Q: The target is a bacterial flavodoxin: MKQIGIFFGSSTGDTEKVATLIRDKIGTDMAAIHDIYESCVDDLGQYPILILGISTWGLGEMQEDWYQFLPRFRSVDFTGKKVALYGVGDQESYPDTFADGLGLLYDQLHKNNCKPVGKWPVDGYQFQHSRAERNGQFVGLVLDERNQPELTAERINTWLNSLGF

The starting design is an 82-residue minibinder: MTKSPLDRFIDFVIAALRMYRQVATPEELAGIDAALARAYEFFEKRRRGESLSDDEKQELVDAYDEAVRRLAERGLPPPTPG

Folding the sequences together gives this model.
Amino acid sequence: MKQIGIFFGSSTGDTEKVATLIRDKIGTDMAAIHDIYESCVDDLGQYPILILGISTWGLGEMQEDWYQFLPRFRSVDFTGKKVALYGVGDQESYPDTFADGLGLLYDQLHKNNCKPVGKWPVDGYQFQHSRAERNGQFVGLVLDERNQPELTAERINTWLNSLGF
Amino acid sequence: MTKSPLDRFIDFVIAALRMYRQVATPEELAGIDAALARAYEFFEKRRRGESLSDDEKQELVDAYDEAVRRLAERGLPPPTPG
């Protein structure tokens, strides 16, 4: 049985592409991809390890599929699960709300008594404000497919290694 | 499993309306909330596998165009991933 469930919410496909890269690095025998748009609570429950990916939309808003899933998400019990997060943003176009969707998802997990793992340094990004930043670190992996796509593979590799994958 | 172009467009419409709501006057809120409720109805229809009529698709186009126009009046771009 696959031990890792990767759940993404993606409108333009960037967050989905990242999910595919993460799965391929981990190995398809170990990790499965789910689109949150088509997911239910039982899908999340199948995996001891969850990787949740989200983009930011509008002025610091959560990606729509995740937003629509929230009422069901609030009831999920994360006891015994390891949860890591990644976010996709555009630091040049949205410097004041960079990767805010990731921060909002993190806040929701905190309300579920879940403390995600896999903090990521803010070094190498240019932004003014992010809801995903806590004390000089992002609460999860942050990627910018628009402005820094050449860094994505290395960032994913480093992050996954730090998580023991 | 990739979302269809229509499903992605519904996401853009909702994002534009939510962004417009963040900068709206009190007078504009009722119209925005009505448009959002309608777009959420279409989102759920598509999640169930139901088709949208041409008129329903035109409602989405009209809502998007209005939201983007109002954002531009306030110096804001159309929504993109951020």

What does the site look like?

A: Target loops present S10 through G13, the aromatic Y37, W57 and Y94, and acidic E61 and D90, with more acids nearby at D35, E64 and D65. All structures and outcomes here are computed predictions, not measurements.

Q: Binder K3 pairs with target D65, Q22 hydrogen-bonds to target L59 and E61, and F43 rests against target Y37, E64 and Q68. What does K3→R/Q22→R/F43→K do?

A: Computed binding goes down. The variant has no reliable placement, so contacts cannot say which swap is responsible.

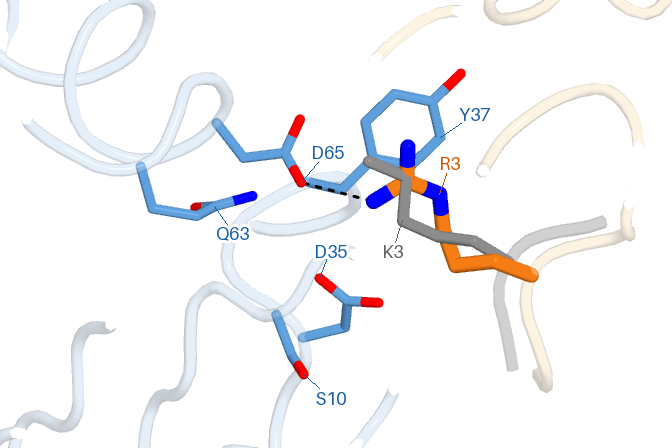
K3→R near target D35, Y37 and D65, with the old side chain gray, the new one orange and target residues blue. In every panel, a dashed line is a polar contact in that particular model; the text follows the consensus of the predictions, so the two can differ.

Q: The binder's terminal G82 makes backbone hydrogen bonds with target T56, D90 and A99. What about G82→I?

A: It is predicted to impair binding, and the pose becomes uncertain. A branched side chain may not fit where glycine does.

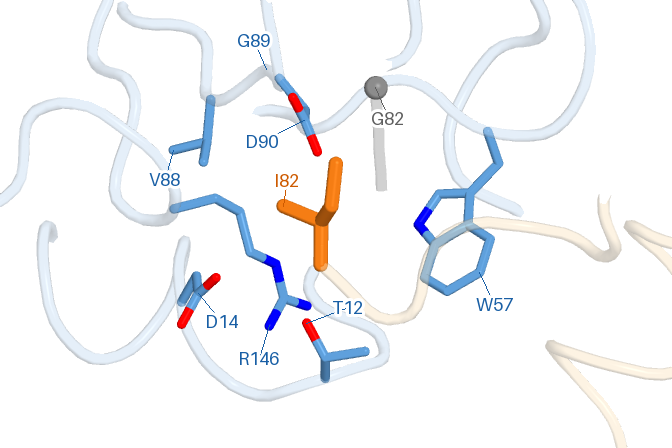
G82→I laid onto the earlier pose, near target W57, V88 and D90.

Q: In binder helix 2, R47 lies against target Y37, close to the like-charged target R72. And R47→H?

A: Computed binding holds level, so the start remains the incumbent. Histidine keeps the Y37 contact and bonds to its backbone, without evident benefit.

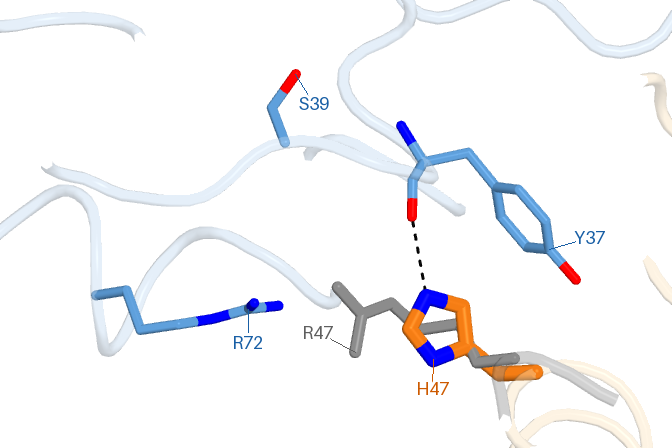
R47→H beside target Y37 and R72.

Q: In helix 1, binder D11 hydrogen-bonds to target S11 and sits near target D65. How does D11→R fare?

A: The modelled interface improves, making this the incumbent. Arginine touches target S11 and Y37 and forms a salt bridge with D65, probably turning repulsion into attraction. Binder K3 also gains bonds to target S10 and D35.

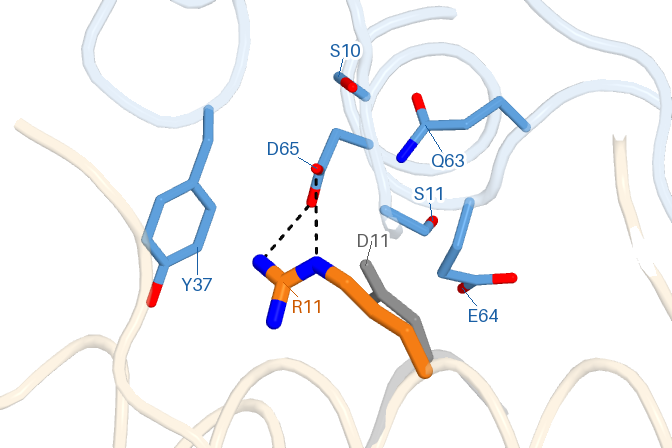
D11→R among target S11, Y37 and D65.

Q: Binder K3 now bridges target D35 and D65, bonds to S10's backbone and touches Y37. What follows from K3→G?

A: A predicted loss, with no dependable pose. Lysine's reach and charge likely anchor this loop between the acids.

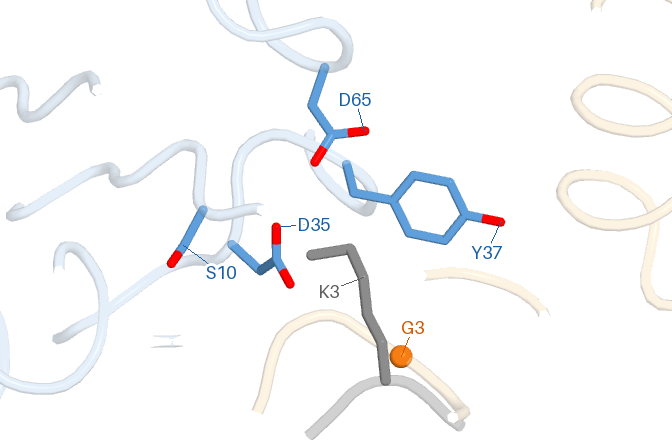
K3→G near target S10, D35 and D65.

Q: Binder M1 grazes target D35 and E38, R8 bonds to target T12's backbone, and P81 leans on target T12 and W57. What about M1→S/R8→Q/P81→G?

A: Computed binding goes up sharply, and all three swaps carry forward. S1's backbone bonds to target E16, while Q8 skims target S11 and T12, and G81 skims T56 and W57. Smaller residues may let both ends settle, but no swap is isolated.

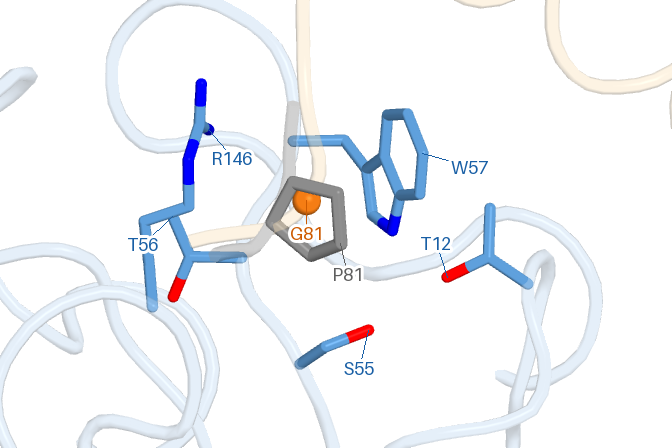
P81→G beside target T12, T56 and W57.

Q: Binder S1 has that E16 bond, M19 covers target G58 and L59, and T80 bonds to target Y94 through backbone and side chain. And S1→M/M19→K/T80→Q?

A: The predicted loss is large. M1 only brushes E16, K19 adds a hydrogen bond to Y94, and Q80 keeps the backbone bond but not the side-chain one. The lost bonds, or a charge beside hydrophobic L59, could be responsible.

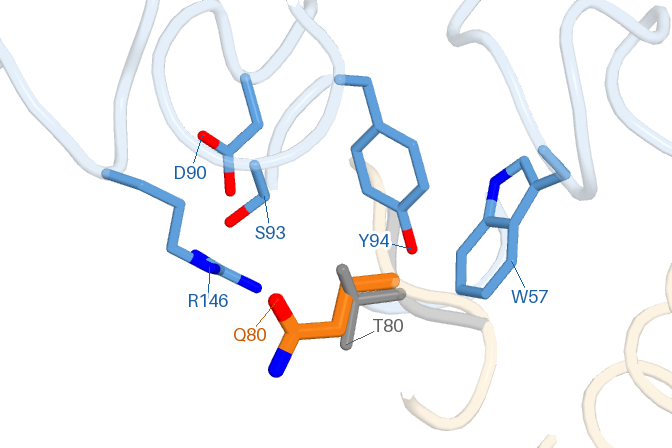
T80→Q near target D90, Y94 and R146.

Q: Binder F12 contacts target T12 and W57, while Y40 lightly meets target E64, Y67 and Q68. What does F12→V/Y40→E do?

A: It is predicted to improve binding and becomes the incumbent. V12 retains W57, although E40 sits near the like-charged E64. Binder M19 gains target Y94 and binder P79 gains W57, so less bulk may allow closer seating, though neither swap can take sole credit.

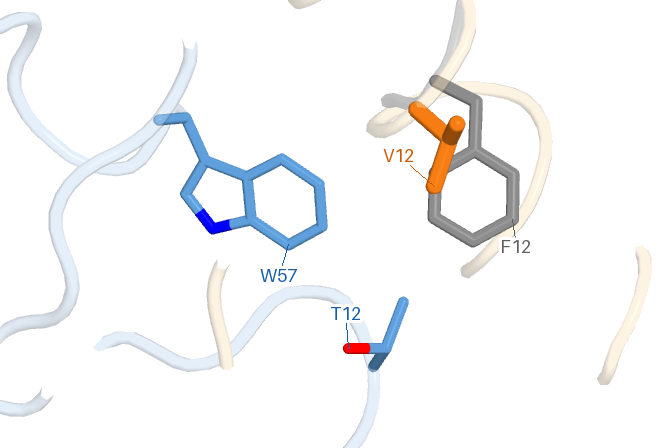
F12→V beside target T12 and W57.

Q: Binder G82 now hydrogen-bonds through its backbone to target S10, G13, D14 and T15. How about G82→N?

A: The modelled interface deteriorates. Asparagine lies instead against target T56, G89, D90 and Y94, suggesting that a side chain displaces the terminus from its hydrogen-bonded niche.

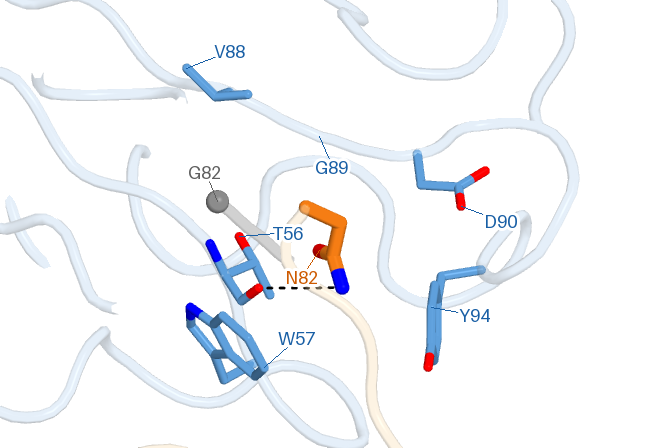
G82→N near target T56, D90 and Y94, with the old binder laid onto the new pose.

Q: Binder R11 pairs with target D65, R46 grazes target Y37, and P79 rests on target W57. What comes of R11→Y/R46→A/P79→L?

A: Computed binding goes down steeply. Y11 offers D65 a hydrogen bond in place of the salt bridge, A46 has no lasting contact, and L79 stays on W57. Binder V12, I14 and F43 also lose contacts. Removing positive charge from an acidic site is a plausible cause, but the swaps are confounded.

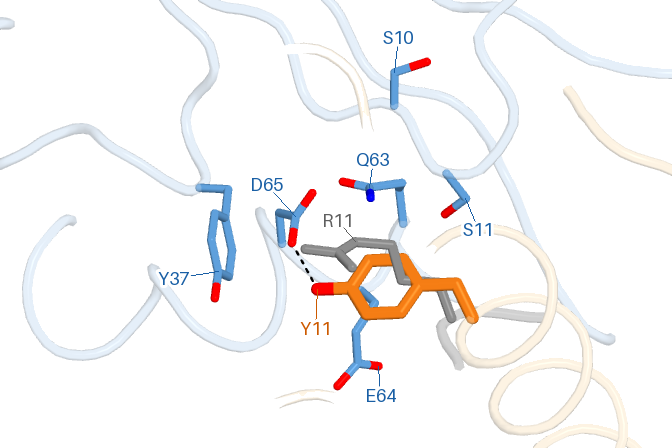
R11→Y among target S11, E64 and D65.

Q: With binder G82 held by target S10 and G13 through T15, what does G82→H do?

A: It brings a large predicted loss. Histidine moves to target T56, W57, G89, D90 and Y94. Even with bonds to T56, these contacts apparently cannot replace glycine's backbone network.

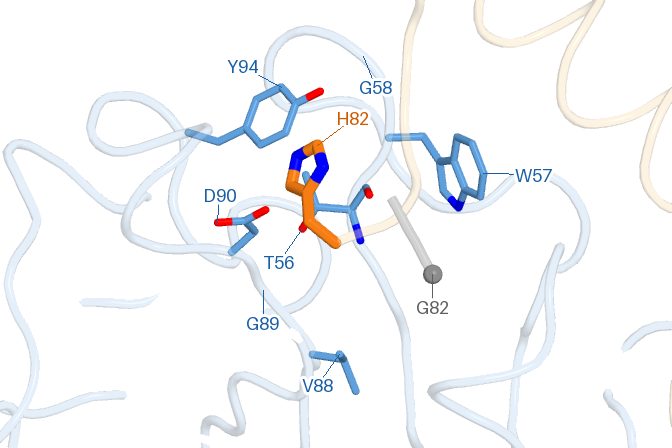
G82→H near target T56, W57 and Y94, with the old binder laid onto the new pose.

Q: Binder Y64, in helix 3, makes no consistent target contact. And Y64→H?

A: The prediction is essentially unchanged, and the incumbent stays. Histidine also sits clear of the target, which probably explains the indifference.

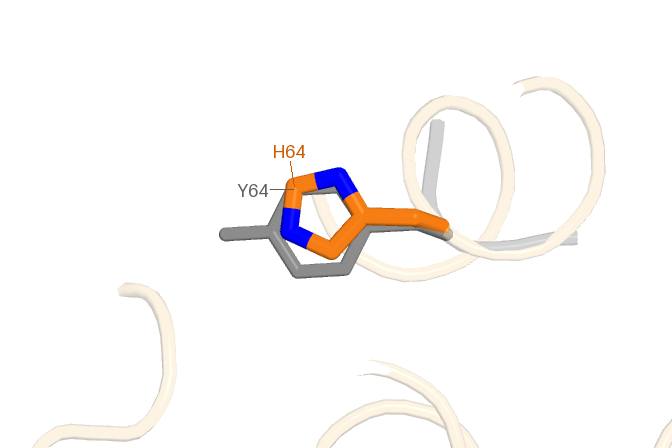
Y64→H, with no target residue close enough to draw.

Q: Binder T2 bonds through its backbone to target E16. What about T2→H?

A: Computed binding hardly moves, so threonine stays. Histidine merely brushes E16, suggesting that this bond is dispensable.

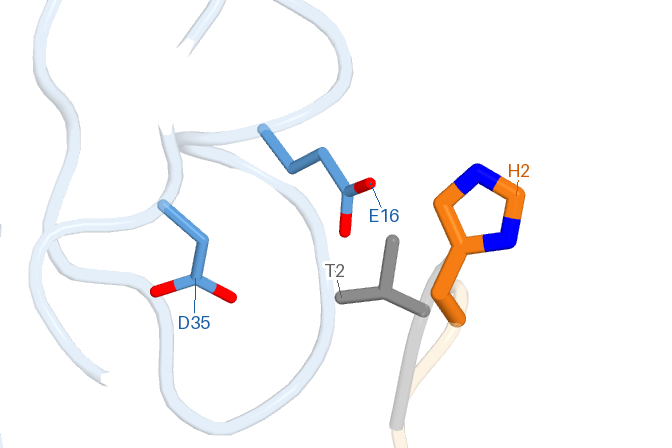
T2→H near target E16 and D35.

Q: Binder Q8 sits against target T12. How does Q8→F fare?

A: This swap is predicted to impair binding. The ring touches target S11 and T12, but binder R11 loses S11, and binder M19 loses target G58 and Y94. Its bulk may shift helix 1.

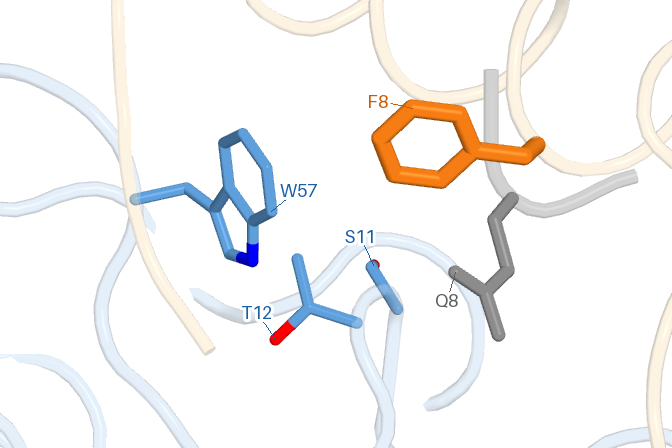
Q8→F beside target S11, T12 and W57.

Q: Binder E40 lies near target E64. What does E40→F do?

A: It gives a predicted gain and becomes the incumbent. Phenylalanine only grazes target E64 and Q68, so relief of charge repulsion is a likelier reason than new packing.

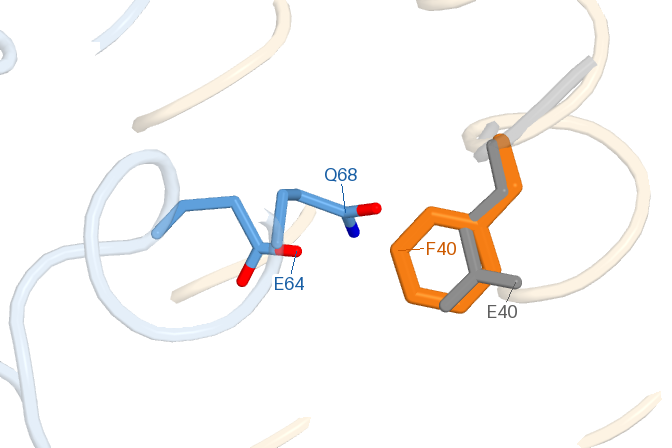
E40→F beside target E64 and Q68.

Q: Binder S1 bonds to target E16 and E38, and A15 nestles against target W57. And S1→N/A15→I?

A: The modelled interface deteriorates greatly. N1 makes only glancing contact with target T12, G13 and E16. I15 still meets W57, but binder I14, M19 and Q22 lose target E64, L59 and E61, respectively. Isoleucine may prop the helix away, though serine's lost bonds could matter too.

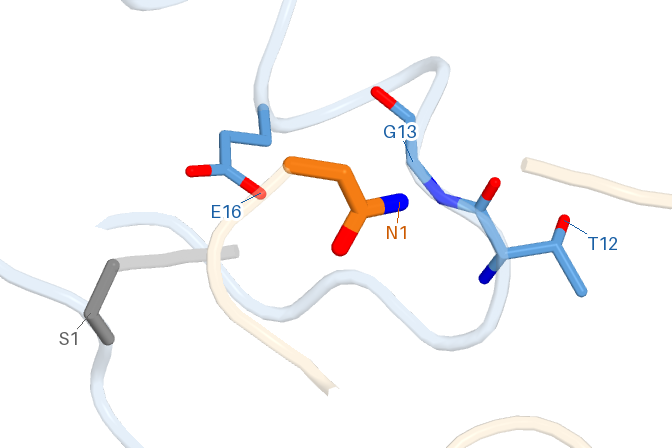
S1→N near target T12, G13 and E16, with the old binder laid onto the new pose.

Q: Which design is best overall?

A: The incumbent, carrying M1→S/R8→Q/D11→R/F12→V/Y40→F/P81→G, has a confidently modelled interface and a large predicted gain over the start: STKSPLDQFIRVVIAALRMYRQVATPEELAGIDAALARAFEFFEKRRRGESLSDDEKQELVDAYDEAVRRLAERGLPPPTGG

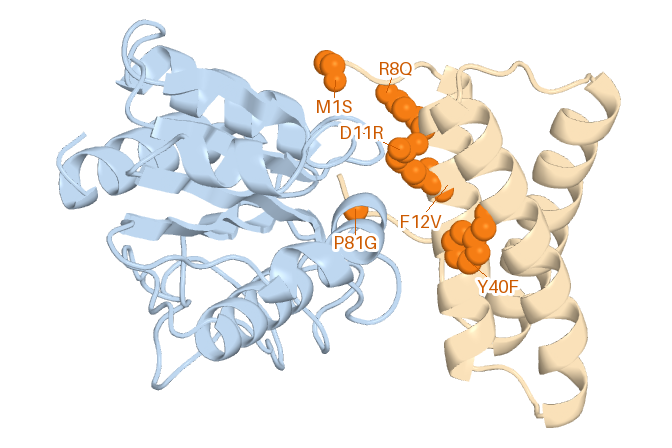
The whole final complex, target pale blue and binder pale orange, with side chains that differ from the start as orange spheres.

Q: What does this target want from a binder?

A: The predictions favor long, positive side chains facing its acids: binder K3 at target D35 and D65, and binder R11 at D65. They also favor glycine at binder position 82, whose backbone bonds to target S10 and G13 through T15.

Less directly, combined swaps point to compact binder V12 and A15 against target W57, hydrophobic M19 over target L59 and Y94, and aromatic F43 by target Y37. They also suggest small hydroxyl residues at binder positions 1 and 80, bonding to target E38 and D90.

The predictions disfavor acids at binder positions 11 and 40, a bulky ring at 8, and every side chain tried at 82, even those that offer new contacts.